# Swapping Side Chains on a Minibinder for a TF-B3 Domain

A tryptophan sits on a strand of our target, a TF-B3 domain-containing protein from Myrtoideae, just ahead of a serine-rich loop. Facing it is a helical, 76-residue minibinder.

Target: MEKRLTHSDLGHLSRLLIGQDLVKSHFLRWMSEETVRQVESGQGADVIVRDMDTSSEHRLVFVFWASSGSYVLKGGWIKEFVKRRGLATGDEVGIYWEPIASEFHFSLLHRAN

Starting binder: SMSPPRARRIVAEFLSALRRFASGGATEDALDDVIDEAIHALEVMIARGASSRSIRRLRRIIRELERLRERVRRSQ

Structure prediction before any mutation:
Amino acid sequence: MEKRLTHSDLGHLSRLLIGQDLVKSHFLRWMSEETVRQVESGQGADVIVRDMDTSSEHRLVFVFWASSGSYVLKGGWIKEFVKRRGLATGDEVGIYWEPIASEFHFSLLHRAN
Amino acid sequence: SMSPPRARRIVAEFLSALRRFASGGATEDALDDVIDEAIHALEVMIARGASSRSIRRLRRIIRELERLRERVRRSQ
């Protein structure tokens, strides 16, 4: 899926917000039952997010926050992606689930400036 | 828009979490996690037009959680 980064995705919370409809349609059906249980239990699932542009892998946490009905990638988003890649508000990113490797794939698609 | 019952439930859930952490045994990591979720929930409540009362209550709970996290940090 493609997402344009918002101001809050670059804030101090160290999380990437992913729309619930996109998560259900693009990610959850391809994840193992155990991974889905971890994500939706509020503990979160430890996941690999592979940066396809730099050929690097990064550990984050994928979690459903039931209080807000939100899916997020957290646990290092600012350090491992925003700061490392110089991401800014309005940048477009691709986030894909790879079911064979059981990991997310990240790409920076467009710089806003 | 956010219904008043949903906003009240969110506030009640975080108030319950604050009470559990305040009773002891809280770790900095657990407090970091709940504070992040609470701040995000606050952003959603604001964006969806929750009442000023609900927003003020959740802000107060977040401040109390942050104070507790500071106490845990100092005790380590």
């Amino acid at each position: 899926m493609e997402k344009r980064l918002t101001h809050s995705d670059l804030g101090h919370l160290s999380r990437l917000l992913i729309g619930q409809d996109l998560v259900k349609s693009h990610f959850l059906r391809w994840m193992s039952e155990e991974t889905v249980r971890q994500v939706e239990s509020g503990q979160g699932a430890d996941v690999i997010v592979r940066d396809m542009d730099t050929s690097s892998e990064h550990r984050l946490v994928f979690v459903f926050w039931a209080s807000s009905g939100s899916y997020v990638l957290k646990g290092g988003w600012i350090k491992e992606f925003v700061k490392r890649r110089g991401l800014a508000t309005g940048d477009e990113v691709g986030i894909y689930w790879e079911p064979i490797a059981s990991e997310f794939h990240f790409s920076l698609l467009h710089r806003a400036n | 828009s956010m219904s008043p019952p949903r906003a009240r439930r969110i506030v009640a859930e975080f108030l319950s979490a604050l009470r559990r952490f305040a009773s002891g045994g809280a770790t900095e990591d657990a407090l970091d996690d709940v504070i992040d979720e609470a701040i995000h929930a606050l952003e959603v409540m604001i964006a969806r037009g929750a009442s000023s009362r609900s927003i003020r209550r959740l802000r107060r709970i977040i401040r109390e959680l942050e104070r507790l996290r500071e106490r845990v940090r100092r005790s380590q």

That tryptophan is W65. The binder's second helix lies against it and also reaches the target's L13, R15, K74 and loop serines. All structures and effects here come from computer prediction, so real binding may differ.

Each mutant is made from, and compared with, the best design so far: the template.

## D36→Y

Q: How does predicted binding shift, if at all, with D36→Y?

A: It hardly shifts in the model. On helix 2, aspartate touches target L13 and W65, while tyrosine touches L13 and S14. The binder's E43 also loses its salt bridge to target R15. The template stays.

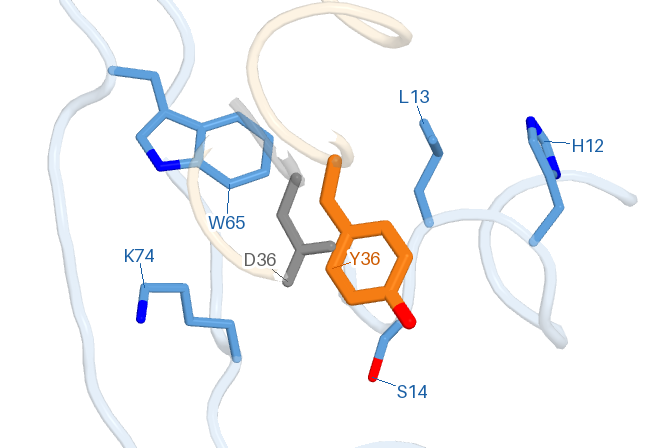
D36→Y, with the old side chain gray, the new one orange, and target H12, L13, S14, W65 and K74 blue. Throughout, dashed lines are the polar contacts of just the one model drawn; only those that persist from model to model count as bonds in the text.

## I39→T

Q: Suppose I39→T is introduced. What is expected to happen to binding?

A: Probably little change, so isoleucine stays. The smaller, polar threonine still rests on target L13, though binder V44 loses touch with target S68.

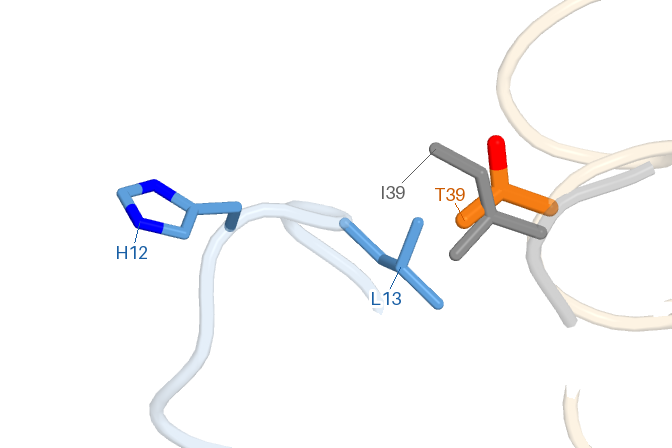
I39→T beside target H12 and L13.

## H40→T

Q: Would H40→T raise or lower predicted binding?

A: Raise it, most likely. Histidine lies against target L17, W65 and S70 and hydrogen-bonds to S68 and S70. Threonine keeps W65 and bonds to R15 instead. Binder A41 now meets target S67 and binder E43 bonds to target S8, while binder D36 leaves W65. The compact side chain may let the helix settle better. This mutant becomes the template.

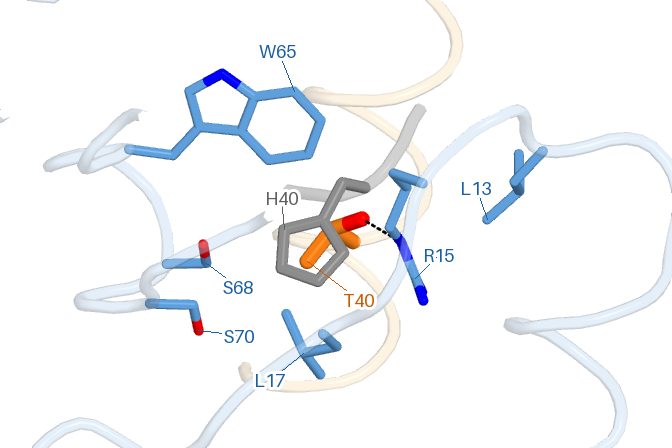
H40→T among target L13, R15, L17, W65, S68 and S70.

## E13→M

Q: Does E13→M shift modelled binding?

A: Not appreciably, by prediction. This helix 1 glutamate has no lasting target contact. Methionine reaches target S67, apparently to little benefit, and is not kept.

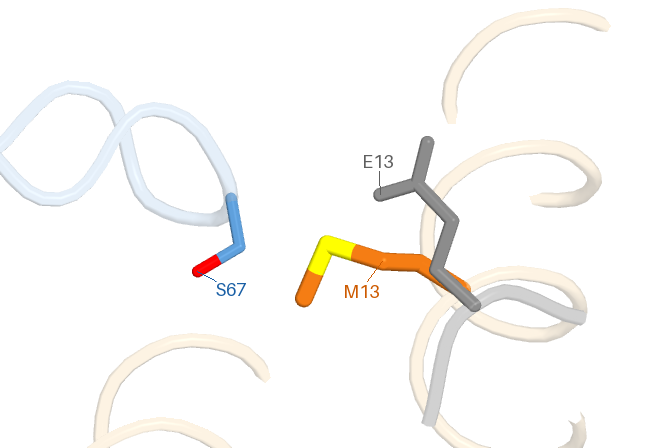
E13→M near target S67.

## R53→E

Q: What happens if we introduce R53→E?

A: Predicted binding changes little. Neither residue holds a target contact from helix 3, which may explain why reversing the charge is tolerated. Binder I10 picks up target S67, but the template stands.

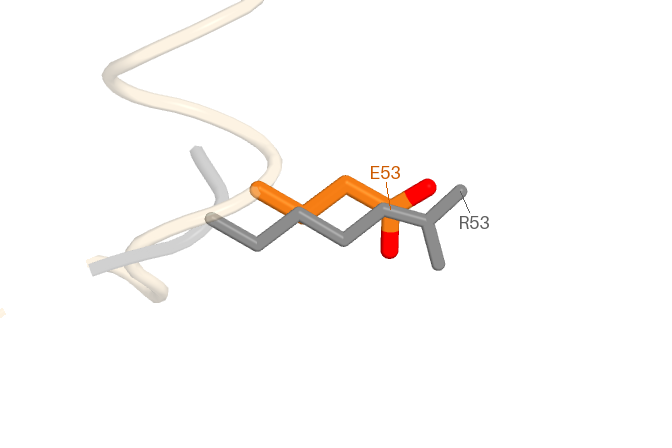
R53→E, with no target residue close enough to draw.

## F14→L

Q: Should F14→L raise or lower predicted binding?

A: Lower it, most likely. Phenylalanine reaches from helix 1 to target S67, which leucine only grazes. Binder I10 and E37 gain packing against S67, yet seemingly cannot replace the ring. F14 stays.

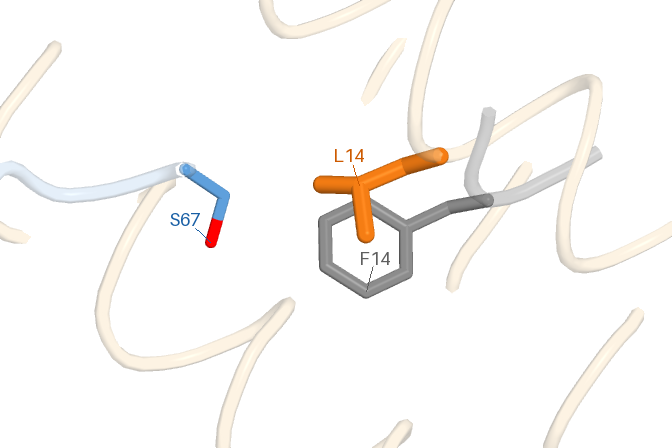
F14→L beside target S67.

## D36→W

Q: Which way, if any, is D36→W expected to move binding?

A: Downward, in the prediction. In this template, aspartate touches target L13 and hydrogen-bonds to the backbone of S14. Tryptophan leans on both without that bond and may be too bulky here, so it is dropped.

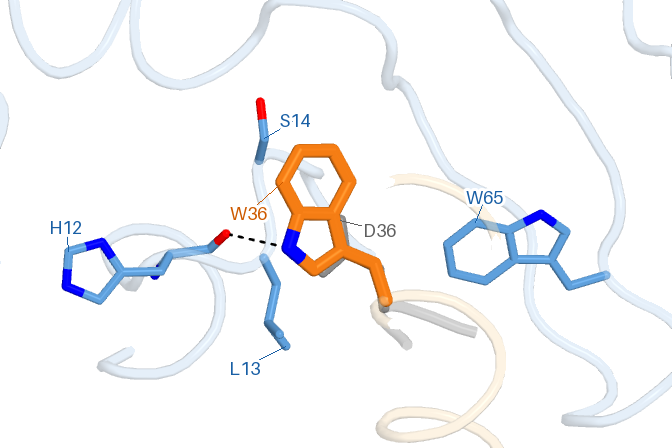
D36→W with target H12, L13, S14 and W65.

## E37→R

Q: Suppose the binder carries E37→R. What follows?

A: Binding is predicted to weaken sharply. Glutamate lies along target W65 and hydrogen-bonds to S67, whereas the arginine mutant cannot be placed reliably. Losing a good acceptor for the serine hydroxyl is a plausible cause. E37 stays.

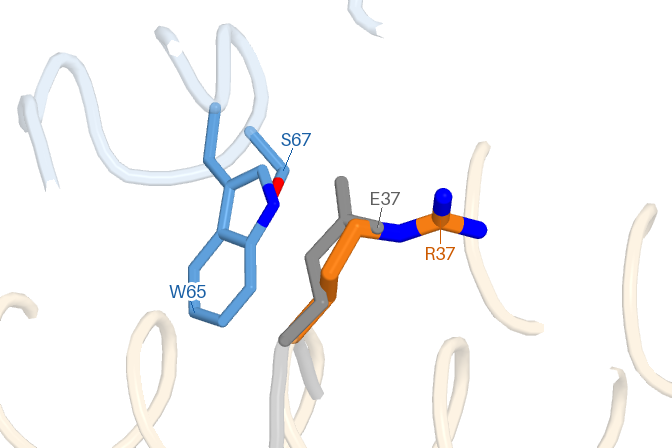
E37→R beside target W65 and S67.

## E37→W

Q: Does E37→W raise or lower computed binding?

A: It most likely lowers it greatly. Tryptophan could in principle stack on target W65, but no dependable binding arrangement emerges. A large ring seems no substitute for glutamate's bond to target S67.

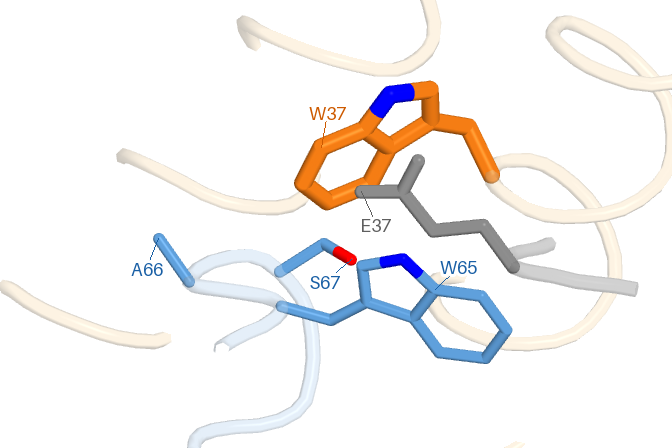
E37→W laid onto the earlier design's pose, with target W65, A66 and S67.

## A41→V

Q: How is binding expected to respond to A41→V?

A: Predicted binding falls steeply. Alanine sits against target S67, and valine touches both S67 and S68. Its branched side chain may crowd the loop where the helix passes close. Alanine stays.

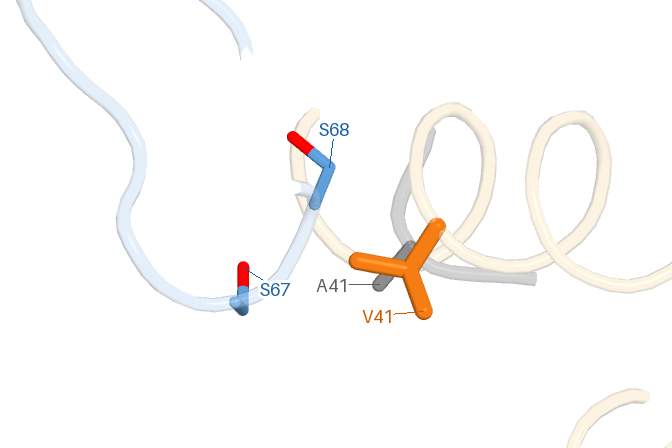
A41→V beside target S67 and S68.

## T40→N

Q: What would T40→N do to predicted binding?

A: It would probably weaken it. Asparagine keeps threonine's contacts with target R15 and W65 and adds hydrogen bonds to S68 and S70. However, binder D33 loses its salt bridge to target K74, and binder A41 leaves target S67. The new bonds may come at the expense of the helix's overall fit. T40 stays.

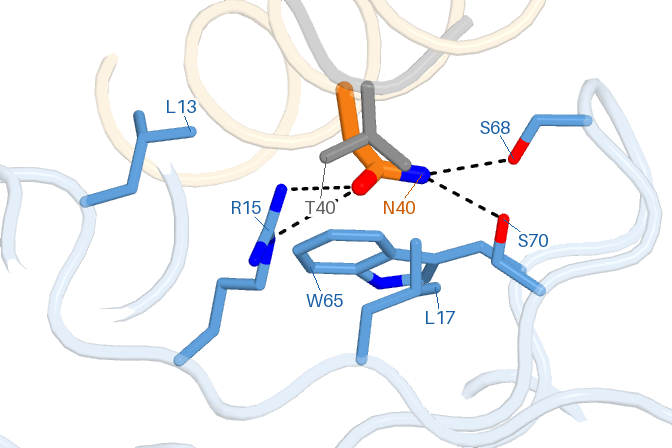
T40→N among target L13, R15, L17, W65, S68 and S70.

## D36→A

Q: Relative to the template, would D36→A raise or lower predicted binding?

A: Raise it, most likely. Alanine gives up the bond to target S14's backbone but still touches L13. A methyl group may suit that greasy neighbor better than a charge, which is costly to pull out of water. The swap joins H40→T in the template.

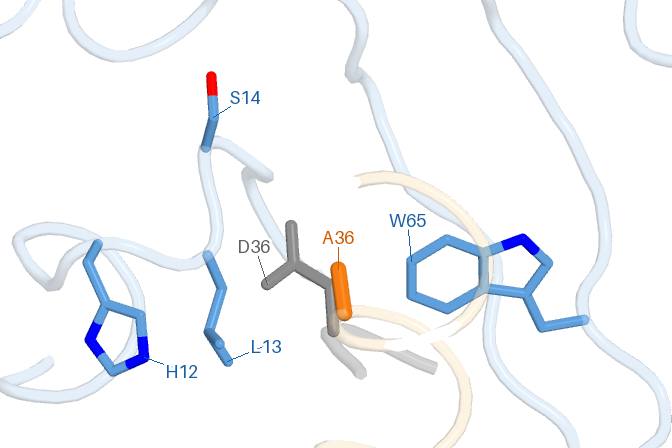
D36→A with target H12, L13, S14 and W65.

## V44→A

Q: How does modelled binding shift, if at all, with V44→A?

A: It is predicted to shift upward. Both residues contact target S68, but with alanine, binder R48 gains a hydrogen bond to that serine's backbone. Trimming the side chain may let the loop come closer. This swap is carried forward too.

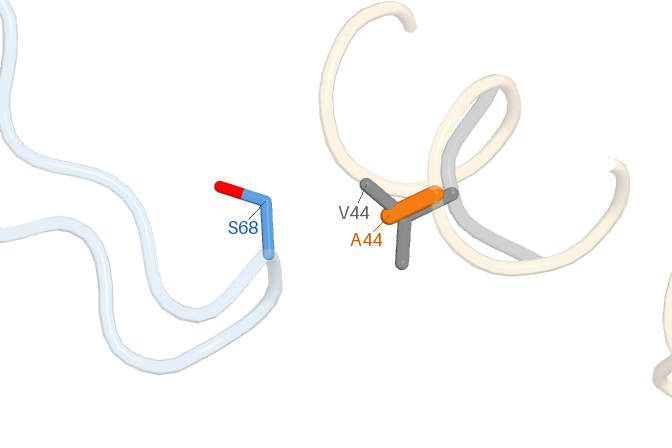
V44→A beside target S68.

## E43→D

Q: Suppose we make E43→D. What happens to predicted binding?

A: Probably very little. Glutamate forms a salt bridge with target R15, while the shorter aspartate holds no stable contact. That bridge may therefore contribute little. The template keeps E43.

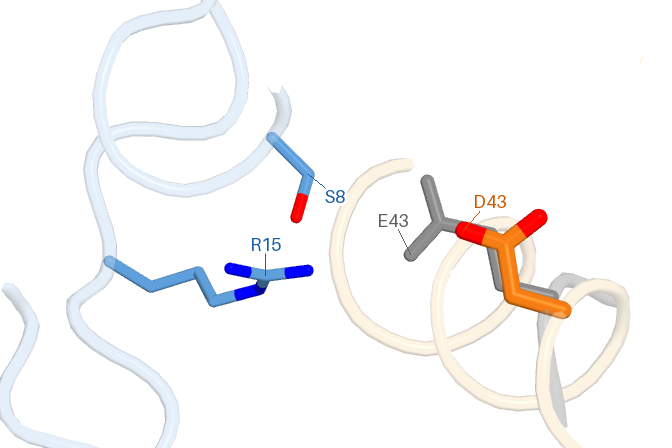
E43→D near target S8 and R15.

## A36→M

Q: Would A36→M raise or lower modelled binding?

A: Most likely lower it, by a lot. Alanine touches only target L13, whereas methionine also reaches R15, W65 and K74. It may wedge into a space that this template needs left clear, and it is not kept.

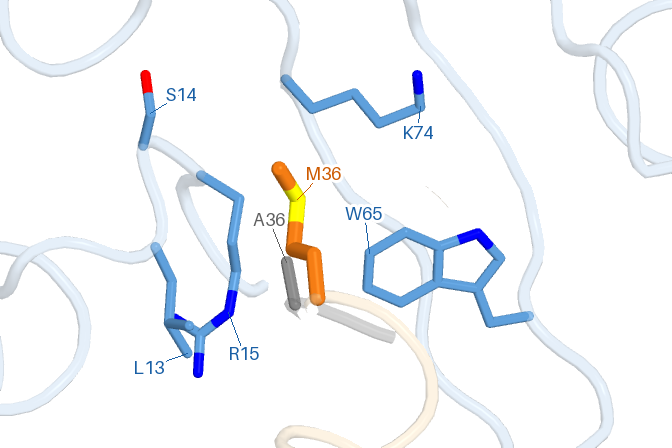
A36→M among target L13, S14, R15, W65 and K74.

## E37→K

Q: Is binding expected to move with E37→K?

A: It moves far downward in the prediction, and the binder's placement becomes uncertain. Lysine cannot accept glutamate's hydrogen bond from target S67, which may also unsettle the packing on W65.

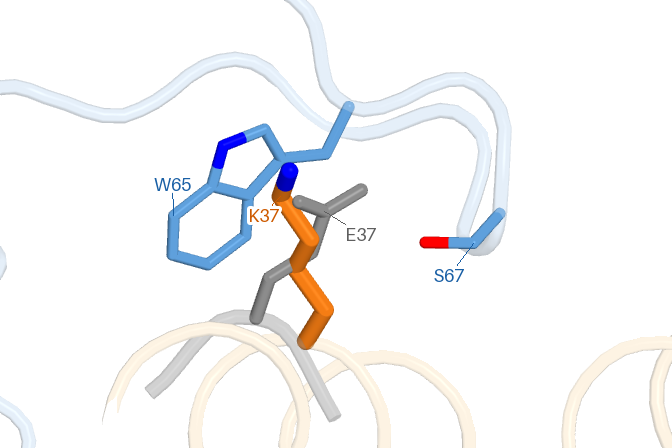
E37→K beside target W65 and S67.

## A36→D

Q: What if A36→D restores the starting residue?

A: Binding is expected to weaken greatly. The target L13 contact persists and the bond to S14's backbone returns, but that bond apparently does not repay the cost of confining a charge. A36 stays.

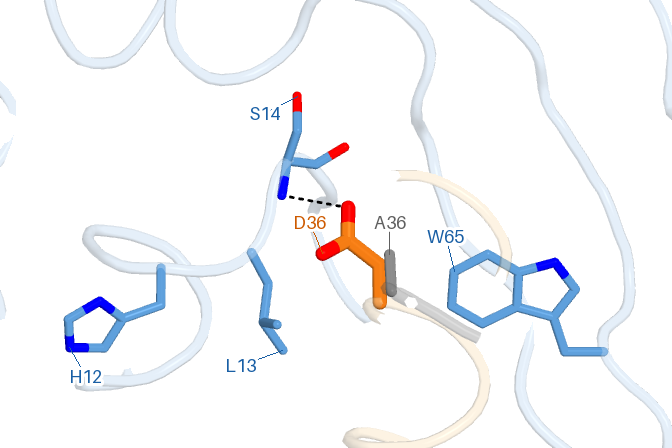
A36→D with target H12, L13, S14 and W65.

## E37→Y

Q: Should E37→Y raise or lower predicted binding?

A: Lower it severely, most likely. Glutamate's hold on target W65 and S67 gives way to a complex with no trustworthy geometry. Tyrosine can hydrogen-bond, but its rigid ring presumably puts the hydroxyl out of position.

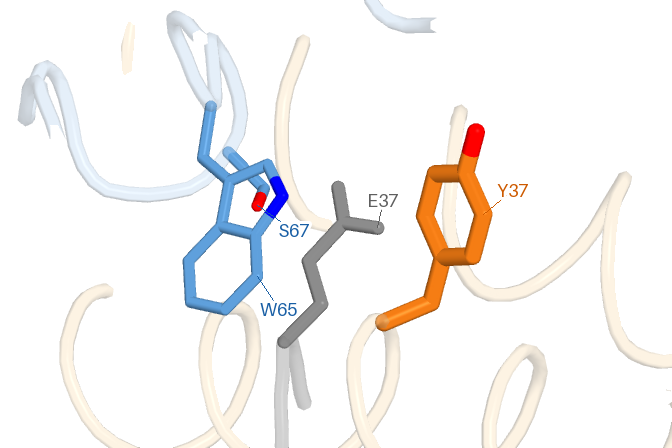
E37→Y laid onto the earlier design's pose, with target W65 and S67.

## T40→D

Q: How is binding expected to shift, if at all, with T40→D?

A: Predicted binding drops sharply. Threonine bonds to target R15 and rests on W65, while the aspartate mutant finds no convincing fit. Despite the nearby arginine, a charge against the tryptophan may be too costly. The template is unchanged.

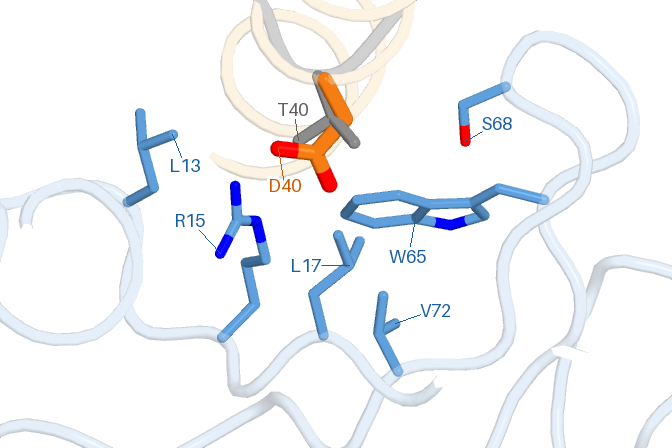
T40→D laid onto the earlier design's pose, with target L13, R15, L17, W65, S68 and V72.

## H40→T, D36→A and V44→A together

The best design carries these three swaps and is predicted to bind far better than the start, with a confidently modelled interface.

Final binder: SMSPPRARRIVAEFLSALRRFASGGATEDALDDVIAEAITALEAMIARGASSRSIRRLRRIIRELERLRERVRRSQ

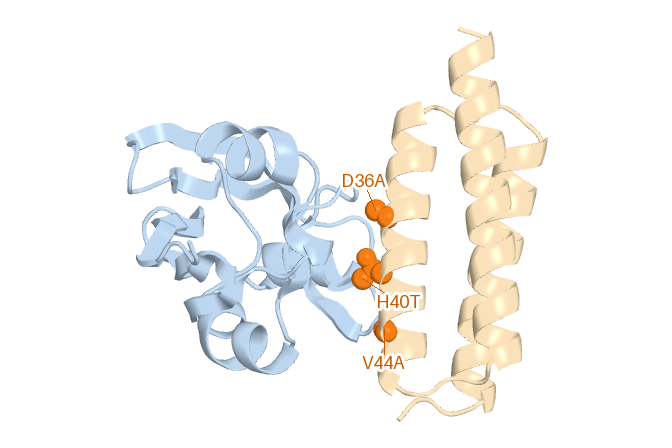
The final complex, with the target pale blue, the binder pale orange, and side chains that differ from the start as orange spheres.

## What this target wants

The predictions favor a helix with a compact face: alanine at binder position 36 against target L13, and at 41 and 44 against target S67 and S68. At binder position 40 they favor threonine, small and uncharged, which links target R15 and W65. Binder position 37 calls for glutamate against target W65 and S67, since every positive or aromatic replacement tried sharply lowers predicted binding.

Around that core, the models favor binder F14's ring on target S67. They also show binder D33 pairing with target K74, and binder R6 and R48 bonding to the loop's backbone, though no swap tests these. Binder positions 13, 39, 43 and 53 each tolerate the one swap tried.

The predictions argue against valine at 41, asparagine or aspartate at 40, and aspartate or bulk at 36, where tyrosine merely matches aspartate in the starting design. On this surface, they tend to reward a close fit over added contacts.